The target is a Methylocaldum protein of the DNA polymerase III chi subunit superfamily, possibly just one domain of it. Its binding site is mostly loops, flanked by helices, and mixes aromatic and acidic side chains.

Target sequence: MTRIDFYVLPSADAHSRRLMACRLAEKAIKQDLSVFLYTSSEEEERVLDDLLWTFRQGSFVAHERFDASEAQAETPVLIGHRSAPQPAKDVLINLSAEVPPELDRFQRLIELVDQDESVKQAGRRRYRFYSDQGHTVQTHRLD

Starting design, an 85-residue minibinder: QNEEDREMIEDLISLMEAMGYSEIAYESLQQAAEEGDPFSLRNIMRIVRRLIKRATPDEKERLEKILEWLERKYKRKKRRERRRR

Structure prediction before any mutation:
């Protein structure tokens, strides 16, 4: 059963949450784990694509936007907003308000929530959903 | 050696631009290749392997030379990193 970790950020802005996603993706690939970043829209996909190039000077995170018509198994970080890659990556990072697709195919799901009320409300709904399905869910509050 | 590094980086940037990568992407790669730690070099090699799959025969030959250069640079940087630790 997929391990689920909620990270609760002290900020309320989308940029801070996206930046944390980039840092977590980099940390994962440094441990030889692959990442799928799940976003809410094509526009957010593009924002994350650009941010991954620039978020930390001197670091280079190999990534692509997910395209089901291409062979992307070798790319350690994929960014998508509709469907999940096949084969699945090791870690799923959820930036959307929805339960991500095919989450049980991933070893780990990282949920990023912040102090924005709509993000918190959507996060609480997802937490309840995962708990009702019997997932092990842990919560980490970041300062 | 610095001249070879410059030539290889310039050729890789030219190929990335030709293959549709943004200025943000290839500027980030340039910085990482010039000063990059082994982690960054390994990730650049992953990009180069992706480019090889999409390349014309002429582009593939150039990219394979760049990949060989990256492998040498990676091994050198890994040895220096171990000595510092």
């Amino acid at each position: 059963m997929t391990r689920i970790d909620f990270y609760v950020l002290p900020s309320a802005d989308a940029h801070s949450r996206r930046l944390m996603a980039c840092r977590l993706a980099e940390k994962a690939i440094k441990q030889d784990l692959s990442v799928f970043l799940y976003t809410s829209s094509e526009e957010e996909e593009r924002v994350l694509d650009d941010l991954l190039w620039t978020f930390r000077q001197g670091s280079f995170v190999a990534h692509e936007r997910f395209d089901a018509s291409e062979a992307q198994a070798e790319t350690p970080v994929l960014i998508g907003h509709r469907s999940a890659p096949q084969p699945a990556k090791d870690v799923l990072i959820n930036l959307s308000a929805e339960v991500p697709p095919e989450l049980d195919r991933f070893q780990r799901l990282i949920e990023l929530v912040d102090q924005d009320e709509s993000v918190k409300q959507a996060g609480r709904r997802r937490y309840r959903f995962y708990s009702d399905q019997g997932h092990t869910v842990q919560t980490h509050r970041l300062d | 050696q610095n001249e070879e590094d410059r030539e290889m980086i310039e050729d890789l940037i030219s190929l990335m631009e030709a293959m549709g990568y943004s200025e943000i992407a290839y500027e980030s790669l340039q910085q990482a290749a010039e000063e990059g730690d082994p982690f960054s070099l390994r990730n650049i090699m992953r990009i180069v392997r992706r480019l090889i799959k999409r390349a014309t025969p002429d582009e593939k030959e150039r990219l394979e030379k760049i990949l060989e250069w990256l492998e040498r640079k990676y091994k050198r940087k890994k040895r220096r990193e171990r000595r510092r630790r």

All structures and binding effects here are computed estimates, presumably reasonable but not measured. At the start, binder helix 2 lies against target W53 and F60, while helix 3 runs from target I29 past F60 and A62 to E64, E70 and E74. Each candidate is made from the best design so far, the parent sequence, and all mutations are in the binder.

## Candidate 1: R46→F + I47→T

Judged against the starting design, R46→F + I47→T confers improved predicted binding. On helix 3, R46 touches only target P76, whereas phenylalanine spreads across A62, E74, T75 and P76. The smaller T47 keeps isoleucine's contact with target F60 but gives up A62. Neither mutation can take the credit alone, and both carry forward.

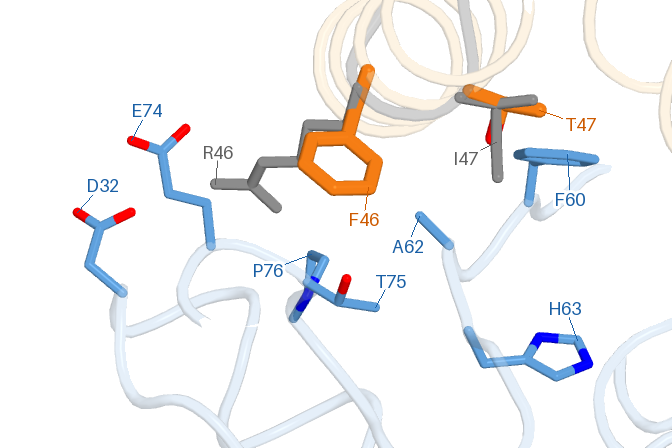
R46→F + I47→T near target F60, A62, E74 and P76, with old side chains gray, new ones orange and target residues blue. Dashes in these pictures mark polar contacts in a single prediction; the discussion ignores those that don't recur across predictions.

## Candidate 2: Y21→W + A25→S

The predicted interface for Y21→W + A25→S is worse than that of the parent sequence. Both original residues rest against target W53. Tryptophan at loop position 21 still does, but S25 has no stable contact. Binder S28 also loses its packing and hydrogen bond with W53, and binder A32 leaves target F60. Helix 2 seems less well seated, and the pair is dropped.

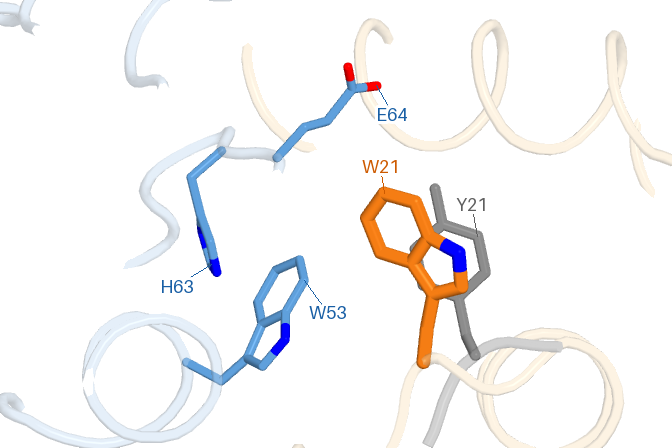
Y21→W beside target W53, H63 and E64.

## Candidate 3: N43→I

Relative to the parent sequence, N43→I is predicted to bind far worse. N43, on helix 3, lies against target F60, V61 and A62 and hydrogen-bonds to the A62 backbone. Isoleucine's side chain cannot make that bond, a plausible cause, though the mutant cannot be placed reliably enough to inspect its contacts. Asparagine stays.

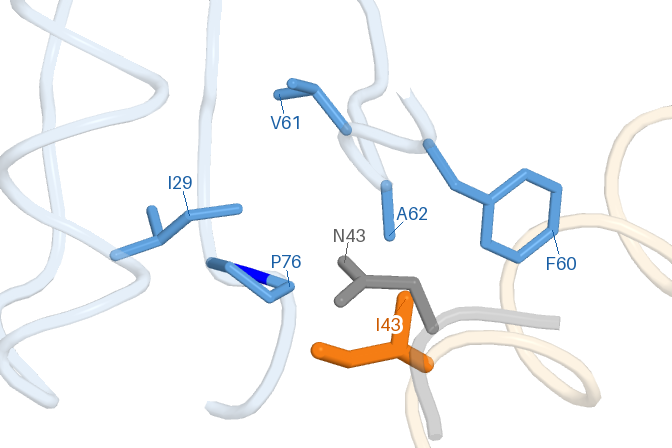
N43→I with target F60, V61 and A62.

## Candidate 4: N43→H + F46→P

N43→H + F46→P greatly diminishes predicted binding compared with the parent sequence. There is no dependable bound structure to examine. Histidine may not reproduce the hydrogen bond to target A62, while proline removes the ring lying along target E74 to P76 and probably distorts helix 3. Either could be responsible, and neither is kept.

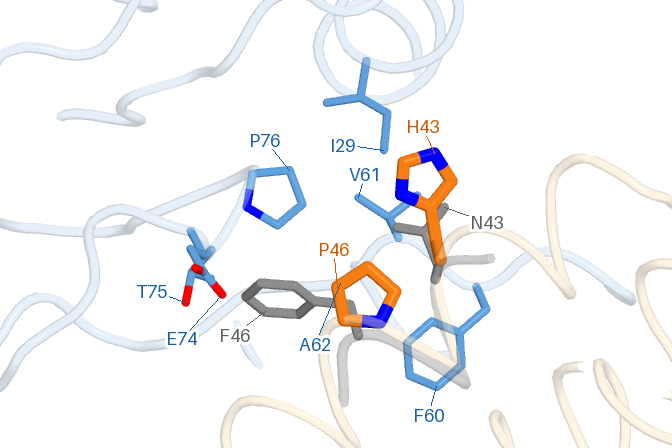
N43→H + F46→P with target F60, A62, E74 and P76.

## Candidate 5: I24→S

The modelled interface for I24→S is far better than that of the parent sequence. I24, on helix 2, only leans on target W53. Serine keeps that contact and adds a hydrogen bond to target D50, while binder S28 gains one to the backbone of target S59. A small hydroxyl apparently suits this spot beside a carboxylate better than a branched hydrocarbon does. S24 carries forward.

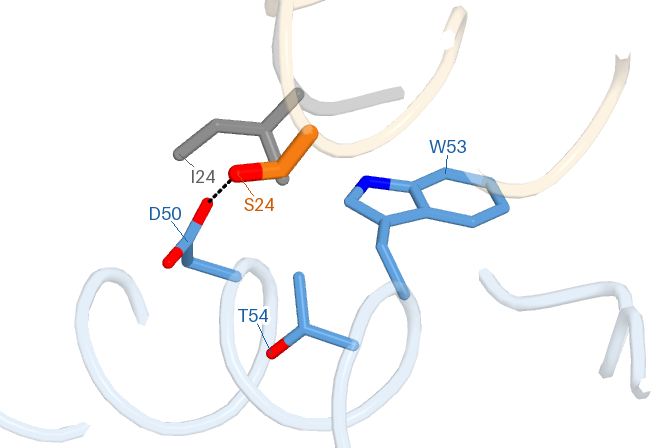
I24→S beside target D50, W53 and T54.

## Candidate 6: L29→F + R50→Y

Relative to the parent sequence, L29→F + R50→Y is expected to bind far worse. Position 29, on helix 2, meets target F60 either way. On helix 3, R50 has a salt bridge to target E64 and a hydrogen bond to the A71 backbone. Tyrosine trades these for packing against E64 and Q72 and a hydrogen bond to Q72. Binder S24, S28 and F39 each lose a contact too. Lost charge and added bulk are both suspects, and the pair is discarded.

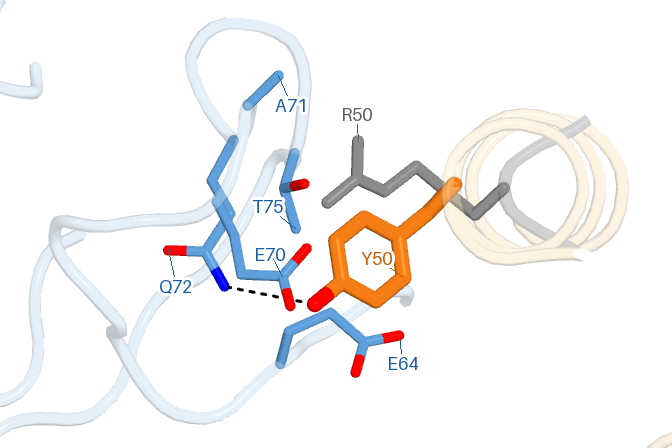
R50→Y among target E64, E70, A71 and Q72.

## Candidate 7: R50→Q

Judged against the parent sequence, R50→Q confers much weaker predicted binding. Glutamine only grazes target E64, with no salt bridge and no bond to the A71 backbone. This single mutation suggests that polarity is not enough at this acidic patch, where arginine supplies both reach and positive charge. R50 remains.

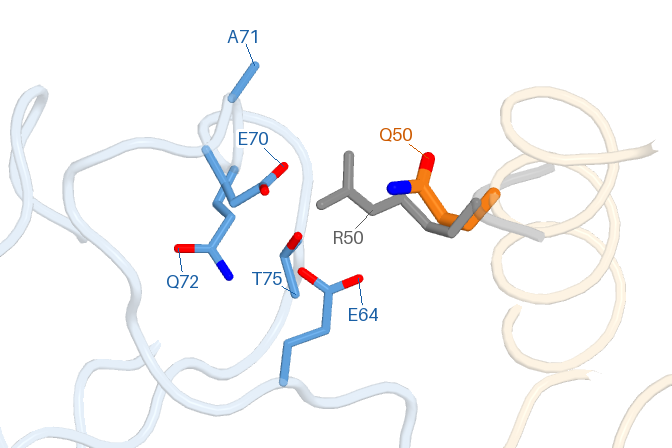
R50→Q among target E64, E70 and A71.

## Candidate 8: F39→L

The computed interface for F39→L is far worse than that of the parent sequence. F39, early in helix 3, covers target E26, I29 and K30, but leucine reaches only the last two. Binder N43 also leaves target V61 and switches its hydrogen bond from the backbone of A62 to that of F60, and binder S24 loses target W53. The broad ring may help position the whole binder, and it is retained.

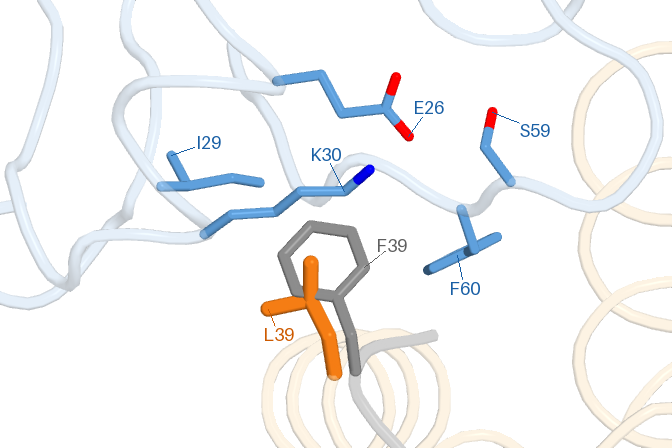
F39→L facing target E26, I29 and K30.

## Candidate 9: A25→I

Relative to the parent sequence, A25→I is predicted to bind worse. Isoleucine touches target W53 as alanine does, but binder S24 and S28 stop packing against that residue, and S28 loses its bond to the target S59 backbone. The larger side chain probably holds its neighbours away from the surface. Alanine stays.

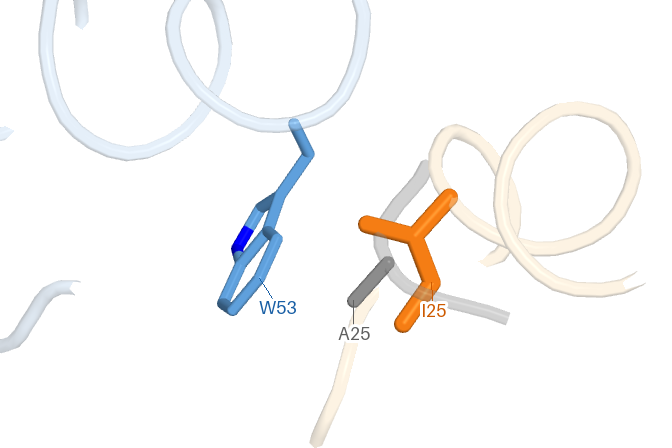
A25→I next to target W53.

## Candidate 10: F46→V

F46→V improves predicted binding over the parent sequence. Valine keeps only target A62, giving up E74, T75 and P76. However, binder R49 gains a salt bridge to target E74, and binder R50 gains one to target E70 along with packing against E64. Removing the ring plausibly lets these arginines approach the acidic patch. V46 carries forward.

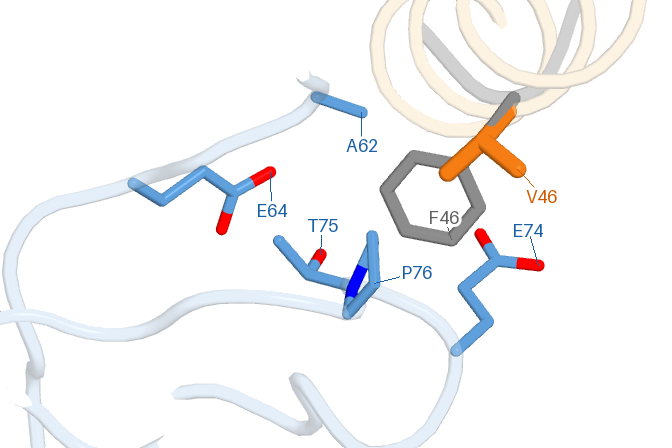
F46→V with target A62, E64, E74 and P76.

## Candidate 11: N43→Q

The predicted interface for N43→Q is about equal to that of the parent sequence. Glutamine preserves packing with target F60 and A62 and the A62 backbone hydrogen bond, though it loses V61 and binder F39 loses target E26. The amide appears to matter more than its exact reach. With no clear gain, N43 stays.

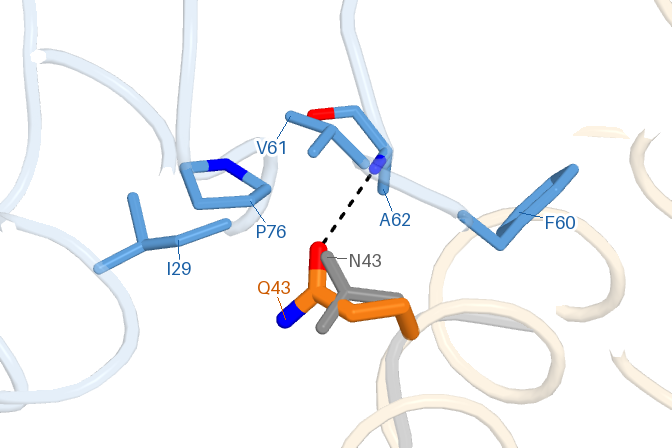
N43→Q with target F60, V61 and A62.

## Candidate 12: L29→W + K53→R

Relative to the parent sequence, L29→W + K53→R is expected to bind far worse. Tryptophan keeps leucine's contact with target F60 and adds target W53, while arginine, on helix 3, retains lysine's salt bridge to target E74. The losses lie elsewhere: binder F39 leaves target E26, and binder R49 loses its bridge to E74. Bulk at position 29 may shift the helices, but the contacts do not fully explain so large a drop. Neither mutation is kept.

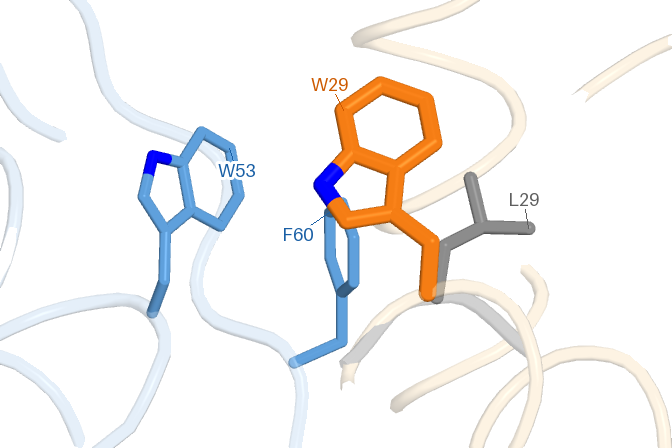
L29→W beside target W53 and F60.

## Candidate 13: K53→R

Judged against the parent sequence, K53→R alone confers essentially no change in predicted binding. The salt bridge to target E74 disappears and arginine merely brushes target A71, so that bridge seems dispensable. This points to L29→W, alone or in combination, as the problem in the previous candidate. Lysine remains.

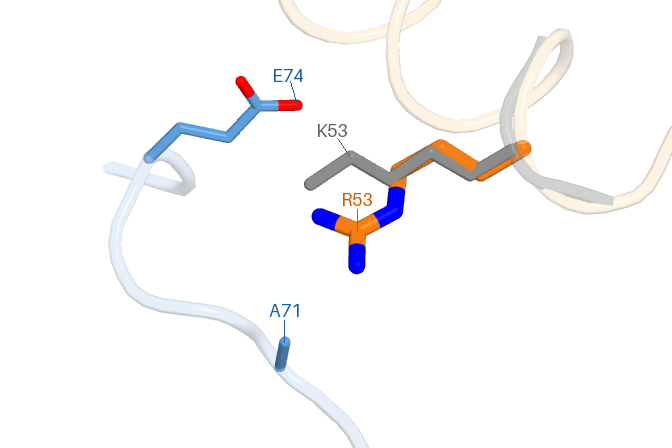
K53→R near target A71 and E74.

## Candidate 14: F39→Q

The modelled interface for F39→Q is far worse than that of the parent sequence. Glutamine keeps target K30 but loses E26 and I29. Binder N43 leaves target A62 and bonds to the F60 backbone instead. A flexible polar side chain apparently cannot replace the ring's flat packing surface, so F39 stays.

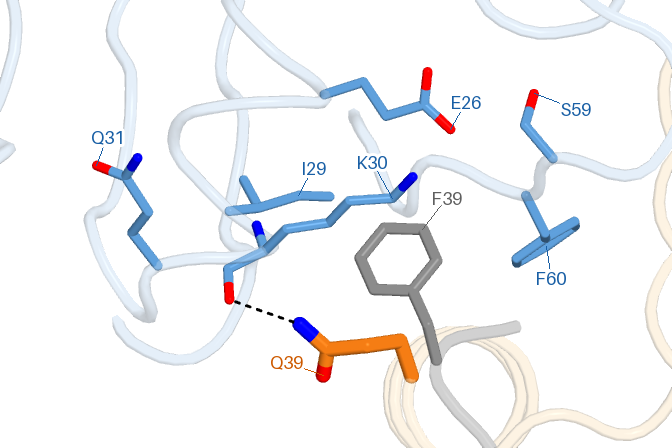
F39→Q facing target E26, I29 and K30.

## Candidate 15: N43→I

Relative to the parent sequence, which now carries S24 and V46, N43→I is again predicted to bind far worse. This time the contacts can be read: isoleucine lies against target F60 and A62 but loses V61 and the A62 backbone bond. Binder S28, F39 and V46 also lose interactions with target W53, E26 and A62, respectively. Hydrophobic packing seems a poor substitute for the hydrogen bond, and the mutation is dropped.

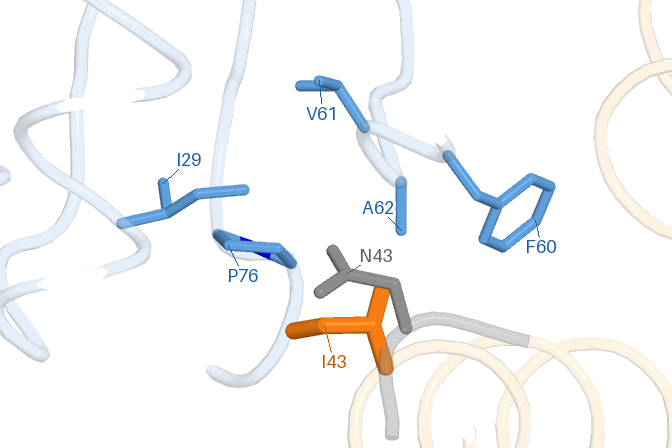
N43→I with target I29, F60, V61 and A62.

## Candidate 16: F39→D

F39→D sharply diminishes predicted binding against that of the parent sequence. Aspartate loses target E26 and I29 and hardly reaches K30. Binder N43 again swaps its bond from target A62 to F60, and binder R50 stops packing against target E64. Repulsion from E26 may contribute, but neutral replacements fare badly too, so the missing ring is the likelier cause. F39 is kept.

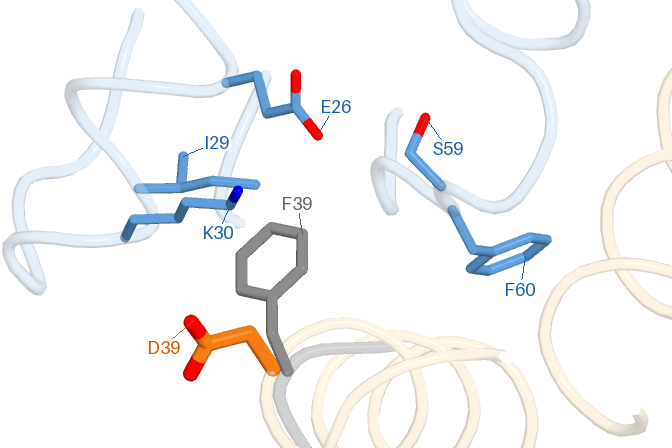
F39→D facing target E26, I29 and K30.

## The resulting design

The best design is candidate 10, which differs from the start by I24→S + R46→V + I47→T. It is predicted to bind far better than the starting design, and its interface is modelled with confidence.

Final sequence: QNEEDREMIEDLISLMEAMGYSESAYESLQQAAEEGDPFSLRNIMVTVRRLIKRATPDEKERLEKILEWLERKYKRKKRRERRRR

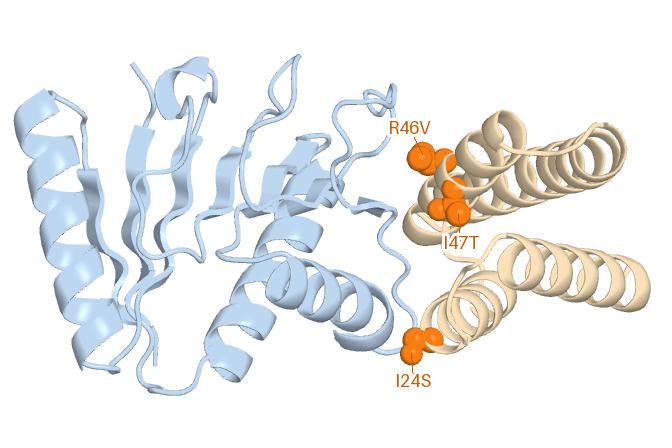
The final complex, with the target pale blue, the binder pale orange and side chains that differ from the start as orange spheres.

## What this target wants

On binder helix 3, the predictions favor an aromatic ring at 39 against target E26, I29 and K30, an amide at 43 (asparagine or glutamine) bonded to the target A62 backbone, and arginine at 50 facing target E64 and E70. Compact valine is preferred to phenylalanine at 46, apparently leaving room for salt bridges. Position 53 accepts lysine or arginine, and T47 is never tested alone.

On helix 2, they favor small side chains around target W53: serine at 24 to reach target D50, and alanine at 25, with S28 bonding to the W53 backbone. Leucine remains the safer choice at 29 against target F60, although the aromatic alternatives appear only in double mutants.

The predictions argue against removing the ring at 39, the amide at 43 or the charge at 50, and against adding bulk at 25. Proline within helix 3 is also suspect. Judge each side chain by what happens to its neighbours too, since one that touches less of the target can still give a better predicted interface.